Nanobody substitutions against 4-hydroxythreonine-4-phosphate dehydrogenase

The target is 4-hydroxythreonine-4-phosphate dehydrogenase from Escherichia coli, in a sequence that may represent just one domain. The site combines helix surfaces with neighboring loops, offering a hydrophobic patch, exposed backbone groups and a few charged side chains.

Target sequence: MERKPVLGIFLGEAAGIGPELVAKVVADGTVYKYCRPVLIGDARVLALGQKIAGVHFQWNVISDPTEADWTTGNVPLLDLKAKF

Starting nanobody: QVQLQESGGGLVQPGGSLRLSCAASGDISKLFRTGWYRQSPGKQRELVATINKDGFMAHVYSVKGRFTISRENAKNAWYLQMNSLKPEDTGVYYCHARDDDDRESWGQGTQVTVSS

This is the structural model for those sequences.
């Protein structure tokens, strides 16, 4: 596969297990072998998920999927509420 | 698959710094994921930091802001800069790599001891 697909990954609710699970899967780094991930949700929810999961990685907040840039070393985070 | 050799471990006082180096026997540009793990006495080996060939980096939360991973493909090496060291950072540090075929390589380990 010459070009990996873009995969949107929803964080889920702050009180659910989604944020922790997403943080663990992304920090593992293997997902980058198969796709170009874009996380979808609130940055504060991602930060909480990272703390619960015991991992840390940096992200770049974007408001439009076309802004995603995987060359920065930071995972794109699409915050649909960032427009307002 | 490459052979890996750590260097830079040692004894350091709390608050001190160490820089670990992992030297690989061959071209690392094709290694999908390179990083560092550690094992403290009585505990399982745990992730410390990783950096993918595309630049994505991750750390264990307890080292956030204190440890920095970097990778130099031209030198077939990657590094862990460890600042503000704490006694809980004590352990054997292993460099680790995974290639595009999911083959893993491990170093022999280097002891890091943080003690007054």

Every structure here is modelled, and every verdict on binding comes from a prediction about the interface, not from a measurement. Residues are numbered sequentially along each chain, not by an antibody scheme.

At the start, the binder's CDR1 lays F32 against target G29, T30, Y32 and K33, while CDR2 sets F56 among target V26, A27, G29, Y32 and F57. Binder H59 and Y61 make backbone hydrogen bonds with a target loop, and D102 in CDR3 forms a salt bridge with target K33. Each mutant is made from the running best and compared with it, beginning with this design.

What does D54S in CDR2 do? It brings a large predicted loss. The aspartate only grazes target K4, Y32 and W70, yet with the smaller, neutral serine the nanobody cannot be placed reliably on the target. Such light contacts do not explain the size of the loss.

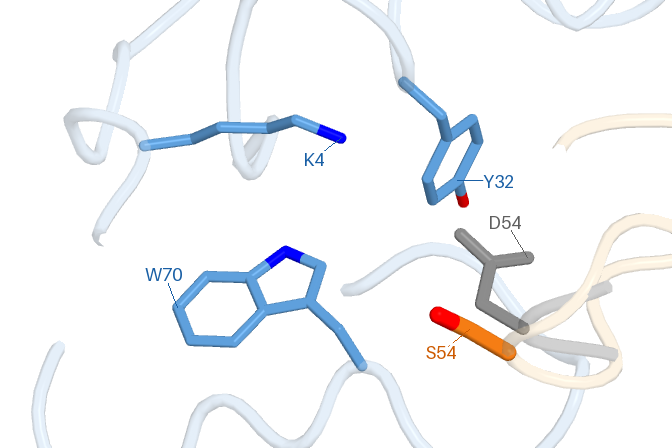
D54S is shown near target K4, Y32 and W70, with the old side chain gray, the new one orange and target residues blue. Throughout, dashed lines are the polar contacts of just the one model drawn; the text counts only contacts that most of the models share.

How does F56Y, also in CDR2, fare? It comes out far behind in the prediction. Phenylalanine sits in the largely nonpolar patch around target V26, A27, Y32 and F57, whereas the tyrosine mutant has no convincing bound arrangement. The only addition is a hydroxyl, so the patch may have little tolerance for extra length or polarity.

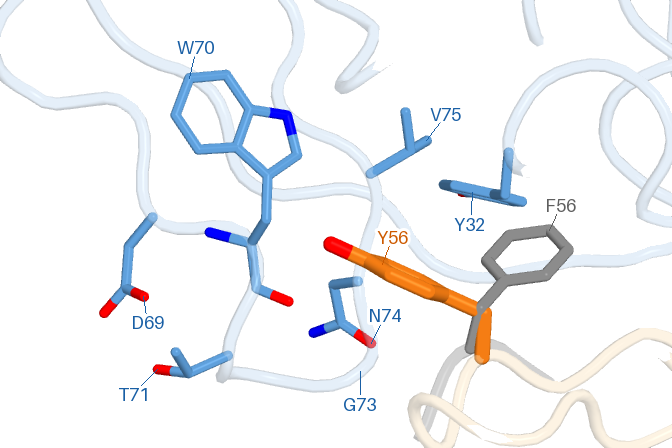
F56Y is shown with target residues including Y32, W70, G73 and N74.

What follows from N52D in CDR2? Predicted affinity is much lower. The asparagine hydrogen-bonds to the backbone of target G29, and with aspartate no dependable complex emerges. Aspartate has a similar shape but cannot donate a hydrogen bond, and its negative charge may be unwelcome beside backbone carbonyls.

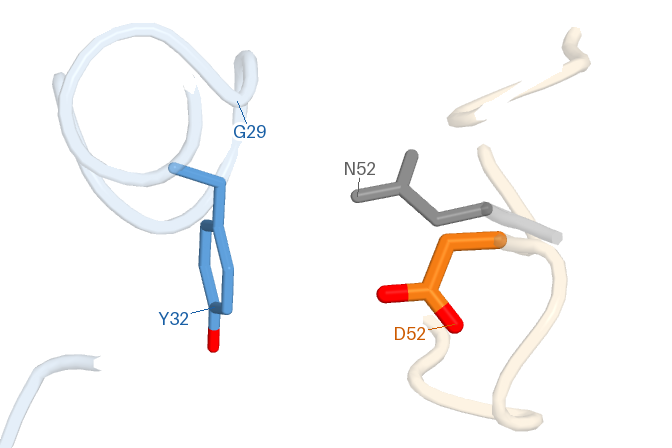
N52D appears beside target G29 and Y32.

What happens with R33N in CDR1? It is predicted to be harmless but no help, so the starting design remains the running best. Arginine hydrogen-bonds to the backbone of target D28, which the shorter asparagine hardly reaches. The bond from binder N52 to target G29 also disappears, suggesting that neither bond is essential.

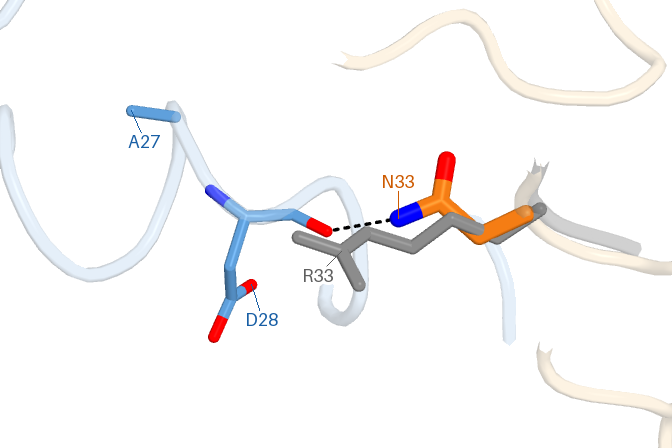
R33N is drawn with target A27 and D28.

How do R33K in CDR1 and M57I in CDR2 do together? The mutant is a better predicted binder and becomes the running best. The lysine keeps the backbone hydrogen bond to target D28 and adds a salt bridge to its carboxylate. Isoleucine, like methionine, only brushes target H56, F57 and G73, and now Q58 too. The charge pair is a plausible cause, but neither substitution is tested alone.

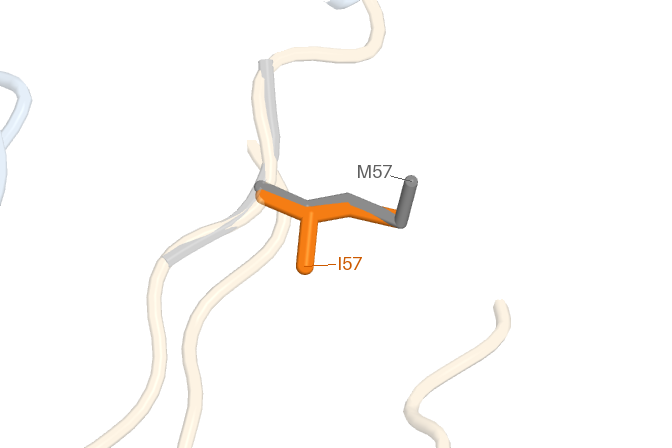
M57I is shown with no target residue close enough to be drawn.

What if N52D is paired with D101N in CDR3? The result is a large predicted loss. In the running best, binder N52 lightly touches target G29 and Y32, and binder D101 skims target K33; the mutant finds no settled position. The earlier N52D result makes that substitution the likelier cause, while the effect of D101N remains unknown.

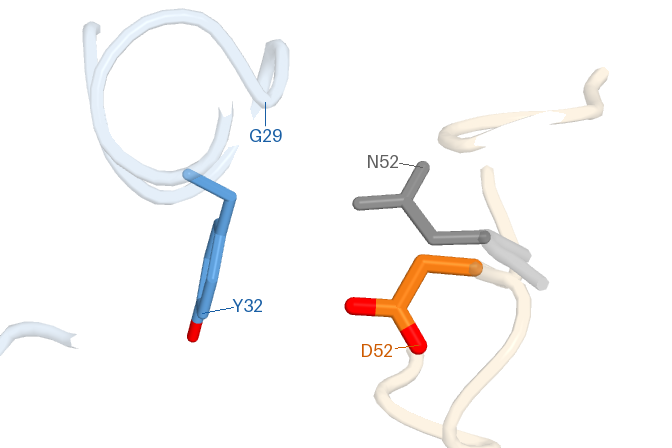
N52D is shown next to target G29 and Y32.

How does the charge reversal R98E in CDR3 turn out? It comes out ahead in the prediction and is carried forward. Arginine has no lasting target contact, but glutamate forms a salt bridge with target K33, and offering that lysine an opposite charge probably accounts for the gain. A backbone hydrogen bond to the same lysine moves from binder D100 to D99. The gain comes even though binder K33 loses its salt bridge to target D28 and binder F56 eases off target G29.

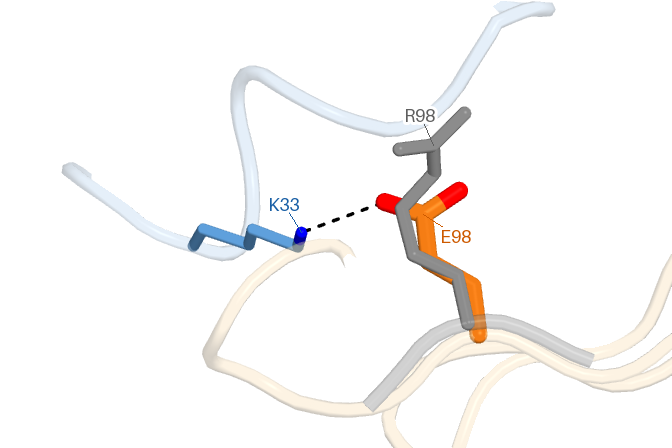
R98E is drawn with target K33.

What is the effect of D100Y in CDR3? Predicted affinity is about the same, and the substitution is not kept. Aspartate just grazes target K33, while the tyrosine ring lies against it. An added contact does not necessarily improve a design.

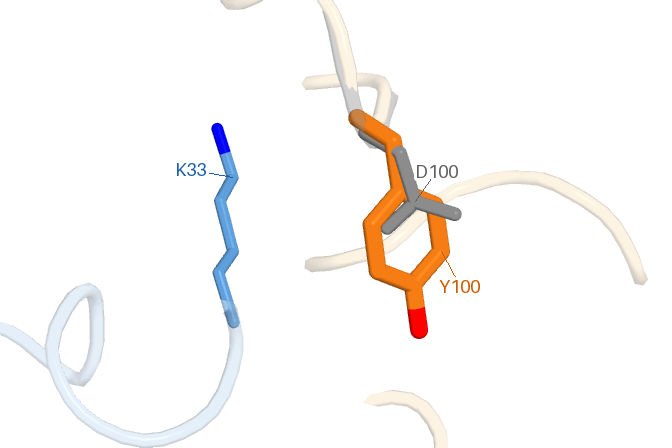
D100Y appears beside target K33.

What does F56L do? It makes a poorer predicted binder. Leucine still rests against target V26 and Y32 but gives up A27 and F57, and new packing of binder D54 against target Y32 does not compensate. Although hydrophobic, leucine seems too small to cover the patch as the flat ring does.

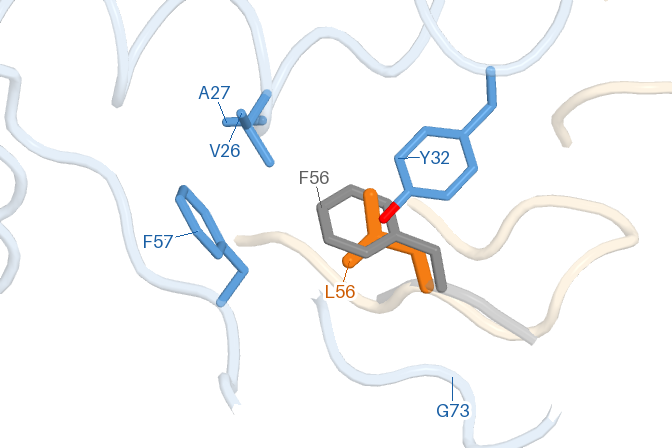
F56L is shown with target V26, A27, Y32, F57 and G73.

How does F56I compare with the running best? It falls far behind in the prediction. The ring's contacts with target V26, A27, Y32 and F57 give way to a complex too uncertain to interpret. Isoleucine has the same volume as leucine but branches next to the backbone, so shape probably matters as well as size.

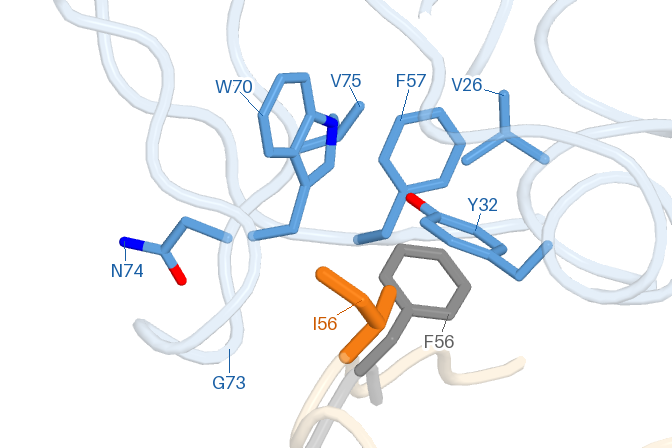
F56I is drawn with target residues including V26, Y32, F57 and W70.

What comes of F56W? It is predicted to be very harmful. Tryptophan keeps the contacts with target V26, A27, Y32 and F57, adds G29 and G73, and hydrogen-bonds to Y32. Binder K33 even regains its salt bridge with target D28. These contacts do not explain the loss, though the larger ring may fit only with strain.

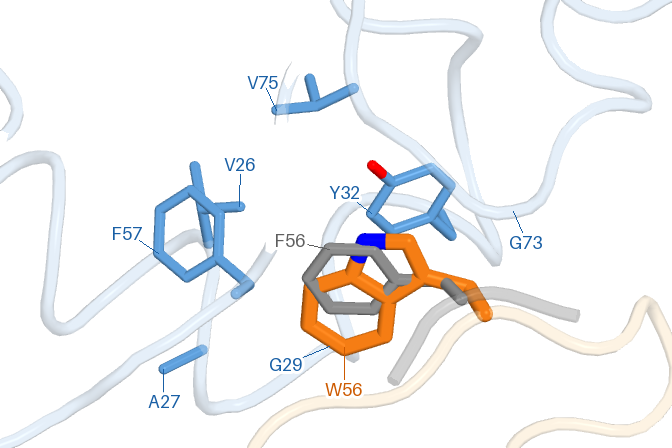
F56W appears among target residues including V26, A27, G29, Y32, F57 and G73.

How does F56Y fare alongside A58W in CDR2? Predicted affinity is far lower. In the running best, both binder F56 and the small A58 lean on target A27, but the mutant cannot be positioned with any certainty. Tryptophan might crowd that spot, yet F56Y alone already gives a large predicted loss, so A58W cannot be judged separately.

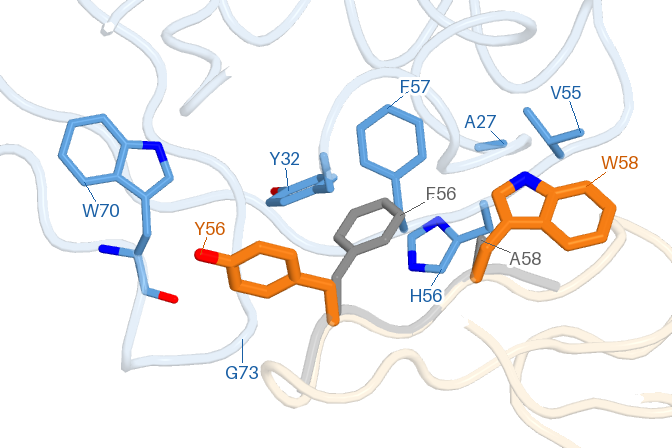
The F56Y and A58W mutant is laid onto the earlier design's pose, with target residues including A27, Y32, H56 and F57.

What about the charge reversal D99R in CDR3? The prediction is essentially level, and the running best stays. Binder D99 has a backbone hydrogen bond with target K33, which arginine only brushes. Binder D100 picks up such a bond instead, so the loop may simply trade one contact for another.

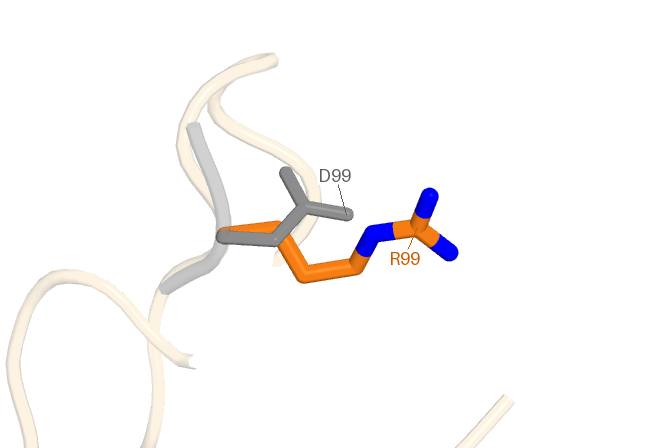
D99R is shown with no target residue near enough to draw.

What happens when F32Y in CDR1 is combined with F56Y? The mutant is a much poorer predicted binder. Binder Y32 stays against target Y32 and K33 and hydrogen-bonds to the backbone of target G29 and K33, but loses the packing on G29 and T30. Binder Y56 leaves target V26, A27 and F57 for G73, N74 and a hydrogen bond to the W70 backbone, while still touching target Y32.

Elsewhere, binder E98 and D99 lose their bonds to target K33, binder D100 gains one, and binder K33 pairs again with target D28. The hydroxyl may draw binder residue 56 out of its patch, which would fit the other F56Y mutants. The part played by F32Y is unresolved.

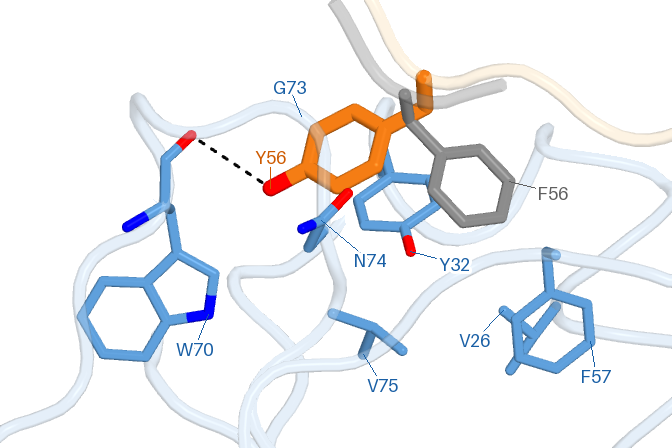
F56Y is shown with target residues including Y32, W70, G73 and N74.

What does G55A in CDR2 change? It gives neither a predicted gain nor a loss, and is not kept. Glycine and alanine both make only glancing contact with target G73. Binder K33 recovers its salt bridge to target D28 and binder D54 settles against target Y32, without evident benefit.

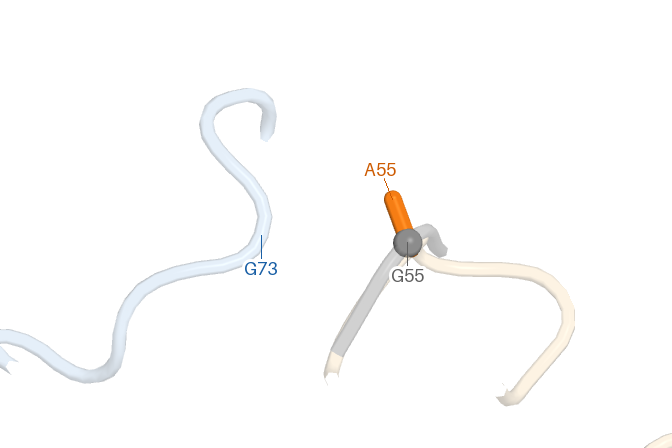
G55A is drawn beside target G73.

How does D54Y fare? It is predicted to be helpful and joins the running best. Where aspartate only skims target K4, Y32, W70 and G73, tyrosine hydrogen-bonds to K4 and lays its ring against Y32. Binder K33 regains its salt bridge with target D28, and binder F56 again meets target G29. Tyrosine probably supplies reach and packing surface that aspartate and serine lack.

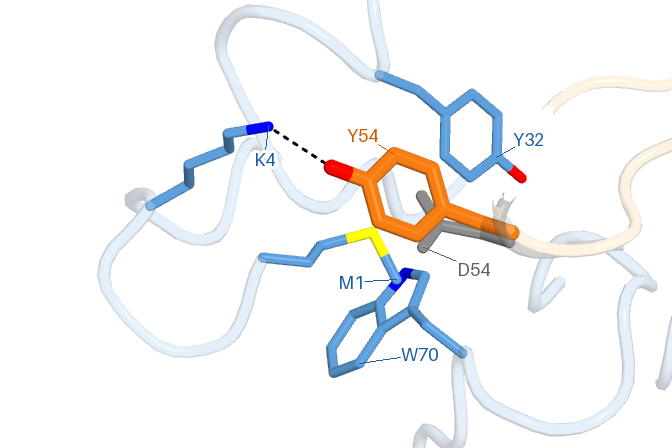
D54Y appears with target M1, K4, Y32 and W70.

The overall best design carries R33K, D54Y, M57I and R98E. It comes out far ahead of the start in the prediction, and its interface is modelled with confidence.

Final sequence: QVQLQESGGGLVQPGGSLRLSCAASGDISKLFKTGWYRQSPGKQRELVATINKYGFIAHVYSVKGRFTISRENAKNAWYLQMNSLKPEDTGVYYCHAEDDDDRESWGQGTQVTVSS

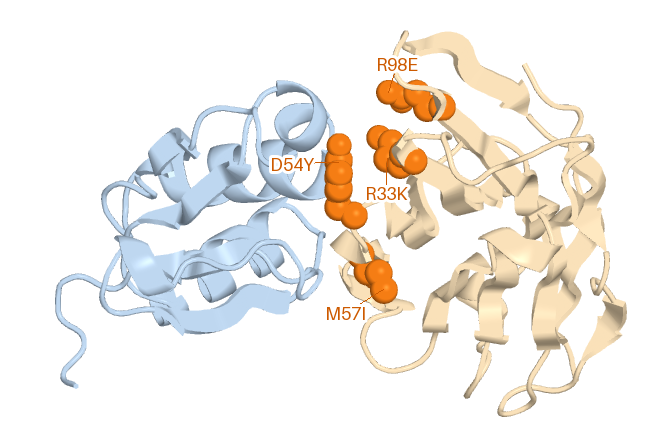
The whole final complex is shown with the target pale blue, the binder pale orange and the side chains that differ from the start as orange spheres.

The predictions favor phenylalanine at binder position 56, on the patch formed by target V26, A27, G29, Y32 and F57. Nearby they favor tyrosine at 54, spanning target K4 and Y32, and neutral asparagine at 52. Charges do well when they complement the target: binder E98 and D102 pair with target K33, and binder K33, introduced together with I57, pairs with target D28.

The rest of the modelled interface is inherited from the start. Binder F32 covers target G29, T30, Y32 and K33, binder A58 meets target A27, and binder K64 rests on target H56. Binder H59 and Y61 bond backbone to backbone with target H56 and G54, and Y61 also lies against target Q50, K51 and V55. None of these positions is varied alone, so their side-chain preferences remain open.

The predictions argue against leucine, isoleucine, tyrosine or tryptophan at binder position 56, aspartate at 52 and serine at 54, while the substitutions tried at 55, 99 and 100 make little difference. Overall, they favor a close fit in the hydrophobic patch and well-placed charges around it over simply adding contacts.